Scientist: The target is a putative Fis-like DNA-binding protein from Gammaproteobacteria, with this sequence: MTKPLAKDPSTCAELGVAAEHTTAPLSDCVSQALADYFEQLEGHPAANLYEMLMTEVEVPLLKATLAHTNGNQSRAAEILGINRGTLRKKLKLYGL

The starting minibinder is: HNATPAQRREIETLTILIAAFKEAAEGMQRKIDALEKEIAKEKSKKNLPENITLLIRYKLLRNFLKKIHAKSIEMKEEVLAAI

In silico complex, binder last:
């Protein structure tokens, strides 16, 4: 039986940092790169950012996934983690 | 062939993301090139301040996409090295 605090070695920070470093999600990189983007925009409006990101990222993502699956929409939807019907609607929306 | 199923899925996902972010950055570069051509053809200069602002935004977004692309590559290399 161990105390919650005593359960972790005092060097847990090193192991925790290494584990967190090796598992850092892509979303953290996106967040930091967006912070840089906003800093560099200083003085200019960031209008239409959502629409630009959704179009400029989602379209290539759908295309790359379909290319990876050789056009198999069911496999592409599975890889993307979205419903096949949702994928078909997005493809129609973007003229893909 | 020594990769675990989880490692294989991660490599597959990262491979797709690398291609997607590369194309996204290239798509943004095409928007930059088109806008620069439009600016060069613009006779009246009426829209020049707006087009310059848009060009700056496009270039910064392209740079953002290039950073994400590079990170995707780095992450894939880390997974491969762990095999």
């Amino acid at each position: 039986m161990t105390k919650p605090l005593a359960k972790d070695p005092s060097t847990c920070a090193e192991l925790g940092v290494a584990a967190e470093h090796t598992t850092a999600p892509l979303s953290d990189c996106v967040s930091q790169a967006l912070a840089d983007y906003f800093e560099q925009l200083e003085g200019h409006p960031a209008a239409n950012l959502y629409e630009m990101l959704m179009t400029e990222v989602e379209v290539p993502l759908l295309k790359a996934t379909l290319a990876h699956t050789n056009g198999n929409q069911s496999r592409a939807a599975e890889i993307l983690g979205i419903n096949r019907g949702t994928l078909r609607k997005k493809l129609k929306l973007y003229g893909l | 062939h020594n990769a675990t199923p989880a490692q294989r899925r991660e490599i597959e996902t990262l491979t797709i993301l690398i291609a997607a972010f590369k194309e996204a950055a290239e798509g943004m570069q095409r928007k930059i090139d088109a806008l620069e051509k439009e600016i060069a053809k613009e006779k009246s200069k009426k829209n020049l301040p707006e087009n310059i602002t848009l060009l700056i935004r496009y270039k910064l977004l392209r740079n953002f996409l290039k950073k994400i692309h590079a990170k995707s590559i780095e992450m894939k290399e880390e997974v491969l090295a762990a095999i």

All structures and binding effects here are model predictions, and experiments might show otherwise.

What happens with Glu23→Asp/Leu61→Ala? Binder Glu23 rests against target Pro60, and binder Leu61 against target Tyr37 and Met52.

Colleague: The calculation sees little difference, so the starting design remains the incumbent. Asp23 still reaches Pro60, while Ala61 keeps Met52 and loses Tyr37. Both sites seem to tolerate shortening, at least together.

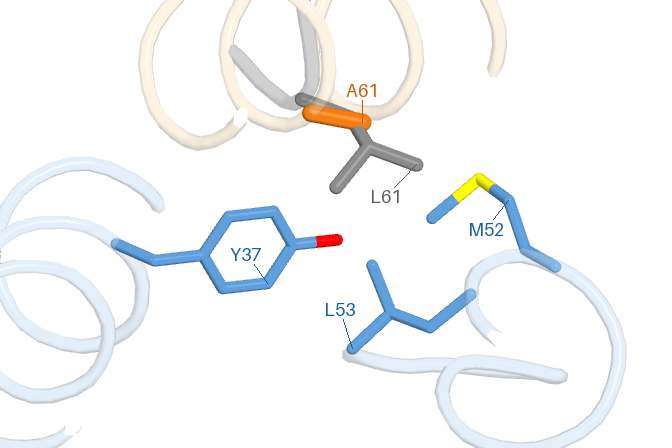
Leu61→Ala near target Tyr37, Met52 and Leu53, with the old side chain gray, the new one orange and target residues blue. Throughout, dashed lines are the polar contacts of just the one model drawn; the description keeps to bonds found in a majority of the models.

Scientist: What about Ala24→Phe/Met28→Val? In the binder's first helix, Ala24 grazes target Glu56 and Pro60, and Met28 leans on Glu56.

Colleague: That mutant is far less likely to bind, by the model, which finds no reliable placement for it. A phenyl ring may not fit where alanine sat, or valine may be too short to replace methionine.

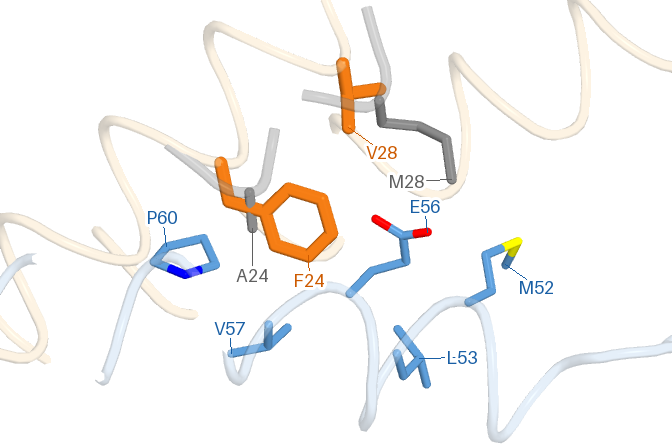
Ala24→Phe/Met28→Val with target Glu56, Val57 and Pro60.

Scientist: And Leu17→Asn/Glu23→Asp/Arg57→Gln? Binder Leu17 brushes target Leu26 and Leu61, Glu23 meets Pro60, and Arg57 hydrogen-bonds to the backbone of target Ala47.

Colleague: It is expected to be a much weaker binder, with no trustworthy docking. Asp23 was tolerated earlier, so suspicion falls on placing a polar group beside two leucines or removing the arginine.

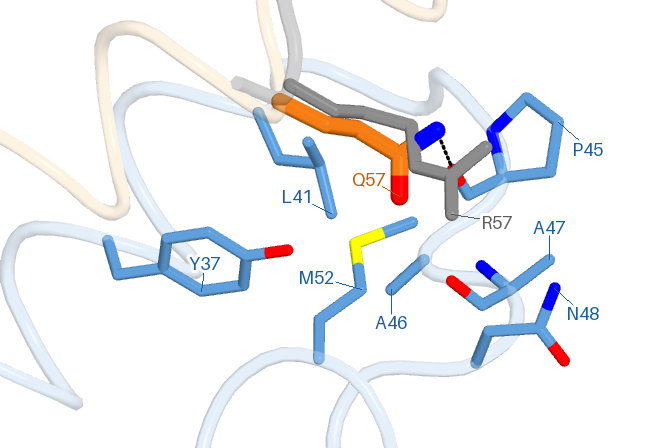
Arg57→Gln near target Tyr37, Pro45 and Ala47.

Scientist: Take Leu17→Lys alone, replacing that light contact with the target's Leu26 and Leu61.

Colleague: It underperforms in silico. Lys17 only skims Leu26 and no longer reaches Leu61. This position probably prefers a nonpolar side chain, which would fit the asparagine mutant too.

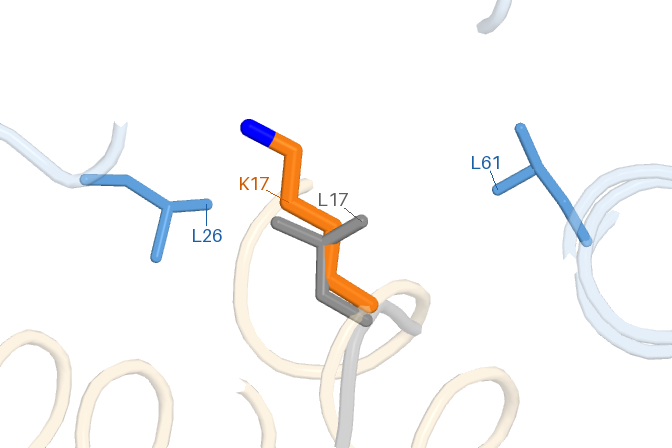
Leu17→Lys beside target Leu26 and Leu61.

Scientist: How does Gly27→Arg/Ile56→Val/Ile73→Val fare? Binder Gly27 is just within reach of target Glu56, Ile56 lies against target His44, and Ile73 has no lasting target contact.

Colleague: The calculation favors it, and it becomes the incumbent. Arg27 forms a salt bridge with Glu56 and lies along Pro60. Val56 keeps His44, Val73 stays clear, and binder Arg57 moves its hydrogen bond to the backbone of target Pro45. The new charge pair is the likeliest cause, though it isn't isolated.

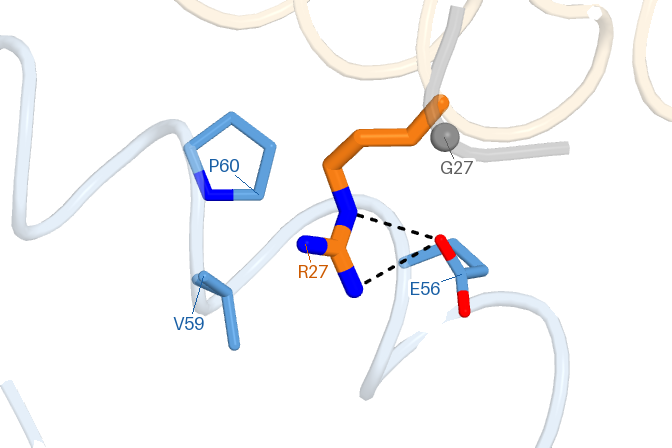
Gly27→Arg with target Glu56, Val59 and Pro60.

Scientist: From there, consider Arg57→Gln/Leu60→Asp/Glu78→Ile in the second helix. Arg57 has that Pro45 bond, Leu60 sits against target Tyr37, Gln40 and Leu41, and Glu78 hydrogen-bonds to target Thr23.

Colleague: The set is predicted to destabilize the complex severely. Gln57 makes only glancing contacts, Asp60 retains just Tyr37, and Ile78 leaves the target. Binder Thr53 also loses target His44 and Pro45. Lost hydrogen bonds and a negative charge on a largely nonpolar patch could both contribute.

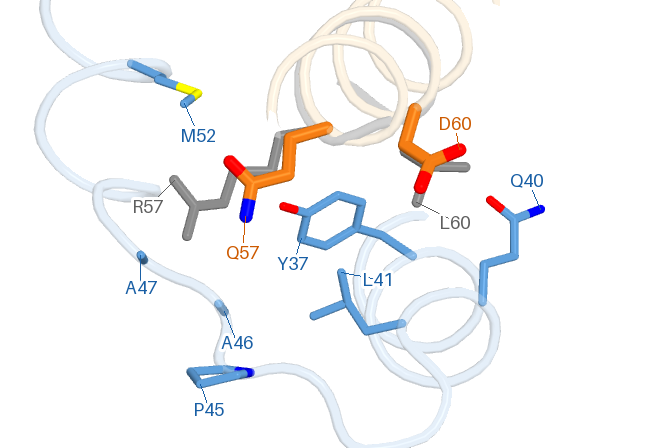
Arg57→Gln/Leu60→Asp among target Tyr37, Gln40, Leu41 and Pro45.

Scientist: What does Met28→Gln do, where the methionine leans on target Glu56?

Colleague: It is expected to be a weaker binder, even though Gln28 adds a hydrogen bond to Glu56. Binder Arg27 loses its contact with target Pro60. Perhaps the bond doesn't repay the cost of taking two polar groups out of water.

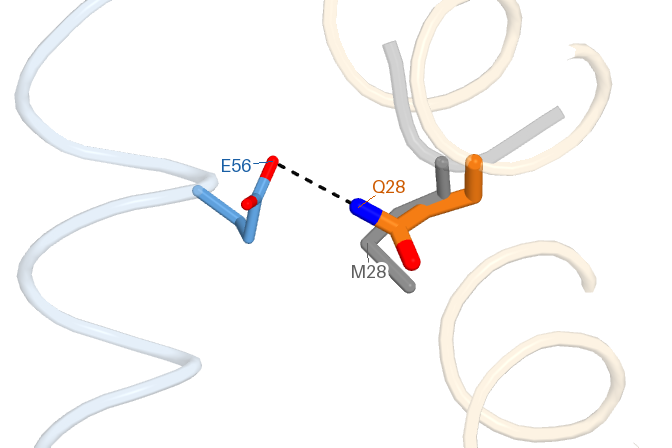
Met28→Gln beside target Glu56.

Scientist: And Glu12→Tyr/Tyr58→Arg? Binder Glu12 hydrogen-bonds to target His68, touches Ile79 and forms a salt bridge with Arg75. Binder Tyr58 rests on target Met52.

Colleague: The calculation disfavors this pair. Tyr12 holds no stable contact, Arg58 hardly reaches Met52, and binder Ile16 loses target Ala64, Thr65 and His68. The glutamate may pin down that end of the first helix, though Arg58 could share the blame.

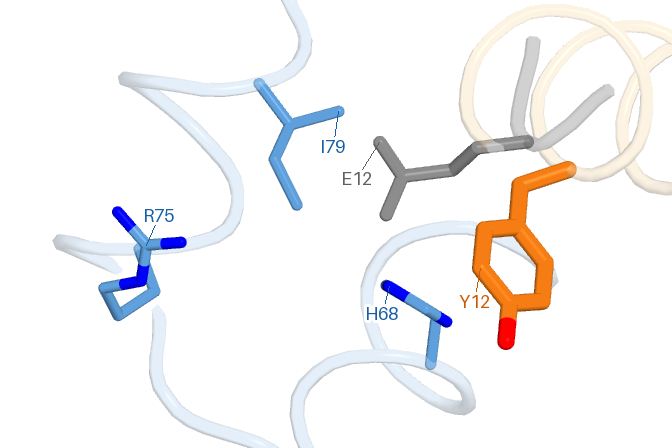
Glu12→Tyr near target His68, Arg75 and Ile79.

Scientist: How about Thr53→His/Leu60→His/Met75→Ile? Binder Thr53 hydrogen-bonds to target His44 and touches Pro45, Leu60 covers Tyr37, Gln40 and Leu41, and Met75 meets Leu26.

Colleague: It underperforms badly in silico. The binder shifts position, His53 and Ile75 come away from the target, and His60 keeps only Leu41. Contacts go at both ends of the second helix, possibly because the rigid rings don't fit, but no single mutation can be blamed.

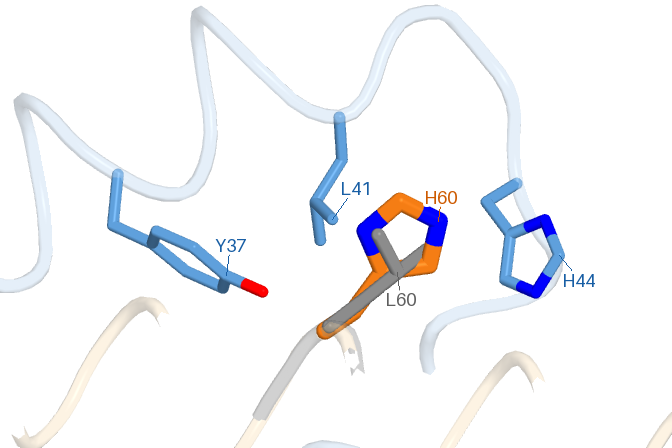
Leu60→His with target Tyr37, Leu41 and His44, the old binder overlaid on the new pose.

Scientist: What of Lys31→Phe/Phe64→Trp? Binder Lys31 forms a salt bridge with target Glu56, and Phe64 nestles among target Val30, Ala33, Leu34 and Leu53.

Colleague: By the model, binding is much less likely, and no dependable arrangement emerges. Phenylalanine cannot replace the charge pair, and tryptophan may overfill the hydrophobic pocket.

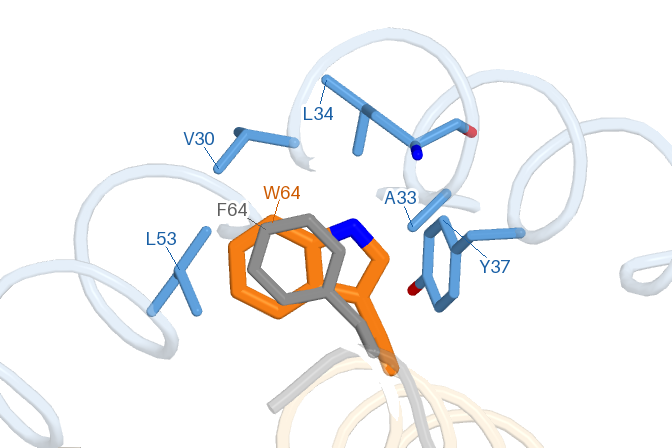
Phe64→Trp amid target Val30, Ala33, Leu34 and Leu53.

Scientist: Consider Leu61→Tyr/Glu78→Asn. Binder Leu61 now touches target Met52 and Leu53, and Glu78 has its bond to Thr23.

Colleague: This mutant is expected to be a weaker binder. Tyr61 hydrogen-bonds to target Tyr37 and the Ala47 backbone, and contacts Leu49 and Met52, while Asn78 loses Thr23. That loss may outweigh the gains, or the larger ring may fit with strain. The contacts don't settle it.

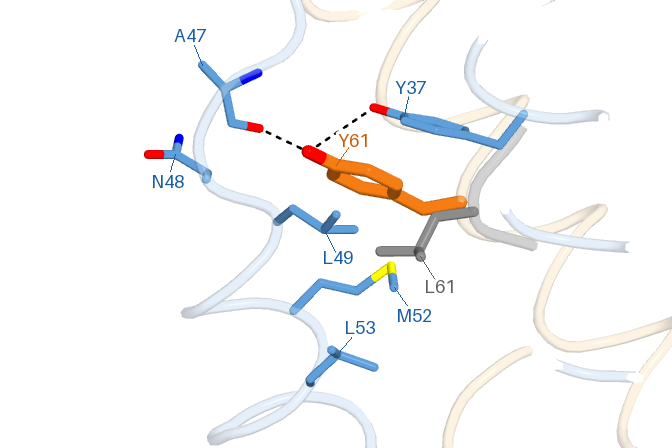
Leu61→Tyr with target Tyr37, Ala47, Leu49 and Met52.

Scientist: And Ile16→Asn/Leu65→Ile? Binder Ile16 fits against target Ala64, Thr65, His68 and Ile79, while Leu65 brushes target Leu53 and Val57.

Colleague: It is strongly disfavored by the calculation, which cannot place it with any certainty. Burying a polar amide at a hydrophobic anchor is the likelier problem, although the branching of Ile65 could also disturb the helix.

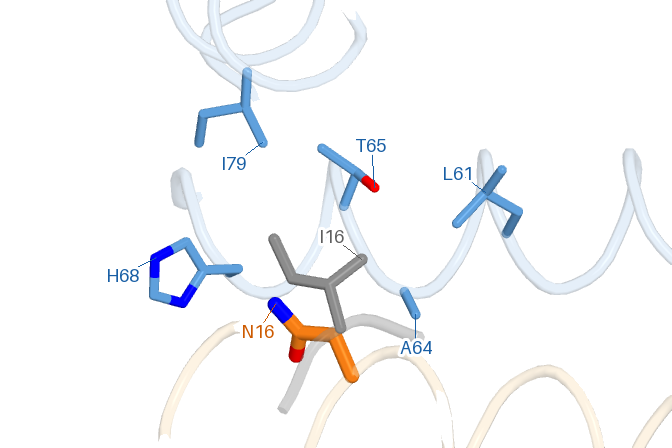
Ile16→Asn facing target Ala64, Thr65, His68 and Ile79.

Scientist: What happens with Arg57→Phe/Lys67→Arg/Glu78→Lys? Binder Arg57 bonds to the target's Pro45 backbone, Lys67 pairs with Asp36, and Glu78 bonds to Thr23.

Colleague: Together they are predicted to destabilize the complex greatly. Phe57 lies against target Tyr37, Leu49 and Met52, Arg67 keeps the salt bridge and adds Ala33, and Lys78 merely grazes Thr22. Binder Thr53 loses its bond to target His44, and Val56 its contact there. As with glutamine at 57, removing the arginine may loosen the hold on that loop, but other mutations accompany it each time.

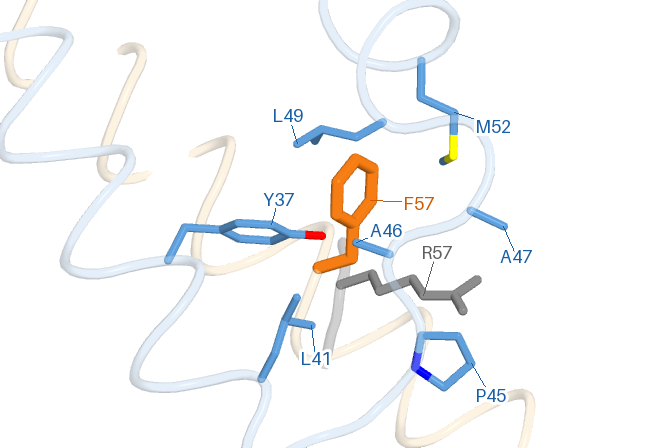
Arg57→Phe near target Tyr37, Pro45, Leu49 and Met52.

Scientist: How does Phe21→Ile/Phe64→Ile do? Binder Phe21 contacts target Val57, and Phe64 fills the pocket of Val30, Ala33, Leu34 and Leu53.

Colleague: It underperforms in silico. Ile21 scarcely reaches Val57, and Ile64 touches only target Ala33 and Tyr37. Being hydrophobic is apparently not enough, since isoleucine lacks the ring's reach. With the tryptophan mutant, this suggests phenylalanine is about the size the pocket takes.

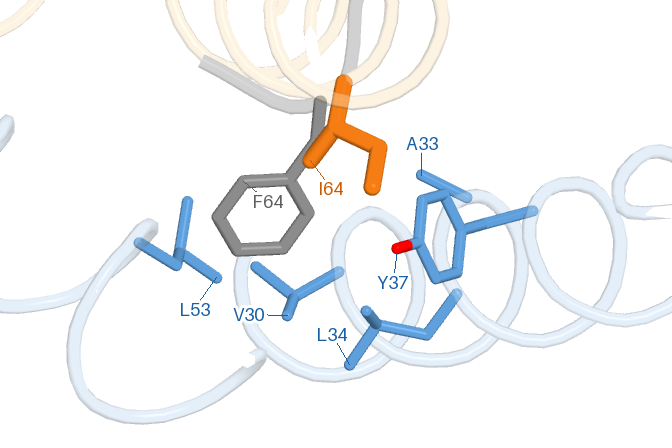
Phe64→Ile with target Val30, Ala33, Leu34 and Tyr37.

Scientist: And Leu60→Gly alone, removing the side chain that lies against target Tyr37, Gln40 and Leu41?

Colleague: It is expected to be a stronger binder and takes over as the incumbent. Gly60 has only faint contact with Tyr37 and Gln40, but its neighbors gain. Binder Val56 reaches target Leu41, Arg57 rests on Ala47, and Asn63 hydrogen-bonds to Gln40. Removing bulk probably lets the helix settle closer, which neither aspartate nor histidine would allow.

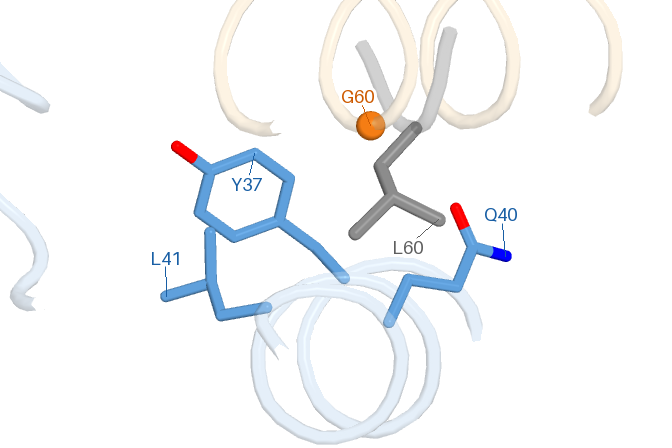
Leu60→Gly opposite target Tyr37, Gln40 and Leu41.

Scientist: What about Asp33→Asn/Glu74→Gln? Neither binder residue has a persistent contact with the target.

Colleague: The predicted stability is essentially unchanged, and the incumbent stays. Neither amide finds a partner, so these two charges appear to matter little.

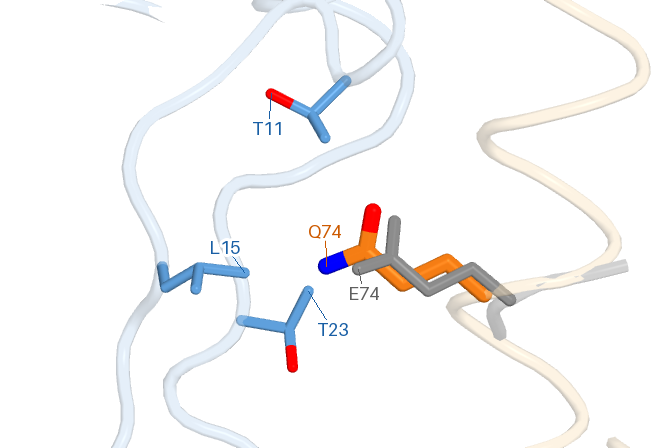
Glu74→Gln near target Thr11, Leu15 and Thr23.

Scientist: And Ser72→Leu/Glu74→Gln? Binder Ser72, like Glu74, makes no regular target contact.

Colleague: This mutant outperforms in silico and becomes the incumbent. Leu72 lightly touches target Leu26, and Gln74 now rests against target Gly16. Since Gln74 brought no gain alongside Asn33, the leucine is probably responsible, alone or with the glutamine. It may extend the nonpolar surface and steady the helix.

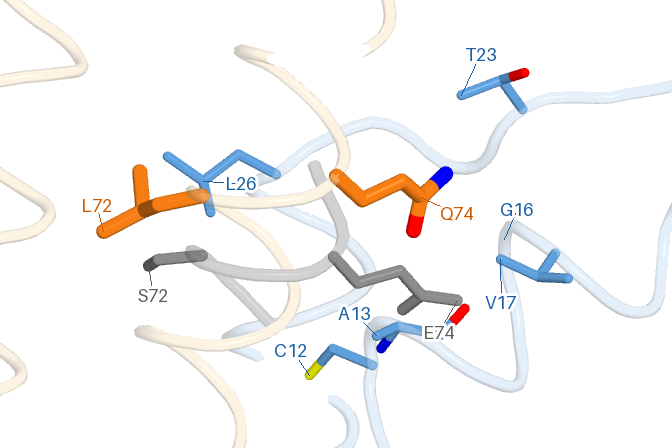
Ser72→Leu/Glu74→Gln with target Gly16, Thr23 and Leu26.

Scientist: What does Arg8→Ala/Asn47→Lys do? Binder Arg8 in the first helix and Asn47 in the loop both lack stable target contacts.

Colleague: The model finds it about equally likely to bind, so the incumbent stands. Neither replacement engages the target, which probably explains the indifference.

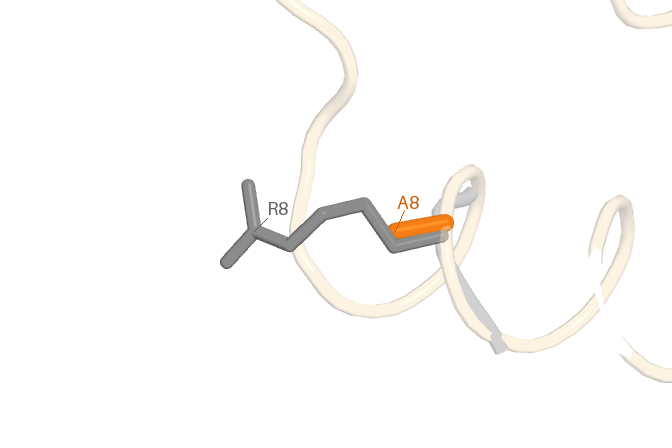
Arg8→Ala, with no target residue close enough to be drawn.

Scientist: Which design is best overall?

Colleague: The one carrying Gly27→Arg/Ile56→Val/Leu60→Gly/Ser72→Leu/Ile73→Val/Glu74→Gln. It is expected to be a far stronger binder than the starting design, and the model is confident of its interface. Its sequence is: HNATPAQRREIETLTILIAAFKEAAERMQRKIDALEKEIAKEKSKKNLPENITLLVRYKGLRNFLKKIHAKLVQMKEEVLAAI

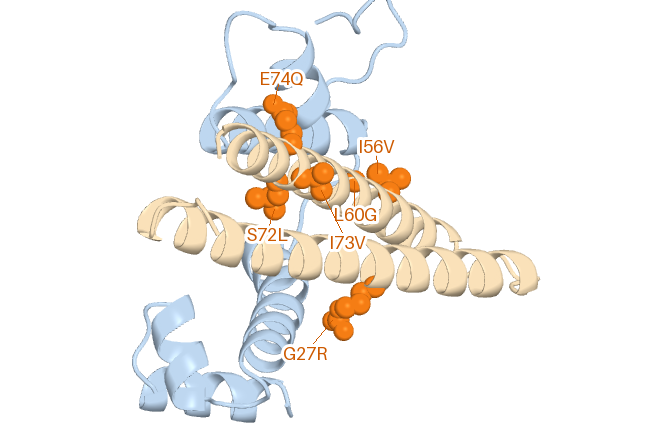
The whole final complex, with the target pale blue, the binder pale orange and side chains that differ from the start as orange spheres.

Scientist: So what does this target want from a binder?

Colleague: The predictions favor well-fitted hydrophobic side chains along both helices, with polar partners around them. In the first helix, binder Ile16 sits against target Ala64, Thr65, His68 and Ile79, Ala20 against Pro60 and Leu61, and Phe21 against Val57. Binder Leu17 and Met28 are best left nonpolar. In the second helix, Phe64 fills the target's Val30, Ala33, Leu34 and Leu53 pocket, while Ile68, Leu72 and Met75 line the stretch from target Leu26 to Val30.

The favored charges complement the target's. Binder Arg27 and Lys31 pair with Glu56, Lys67 with Asp36, and Glu12 with Arg75. Binder Thr53 and Arg57 hydrogen-bond to the target loop at His44 and Pro45, and glycine at binder position 60 seems to make room for Asn63 to reach Gln40.

The predictions argue against polar replacements at binder positions 16, 17 and 28, bulk at 24 or 60, resizing Phe64, and giving up Glu12 or Arg57, though much of that evidence comes from combined mutations. An added hydrogen bond does not guarantee a predicted gain, and on this target a smaller residue can do more by letting its neighbors make contact.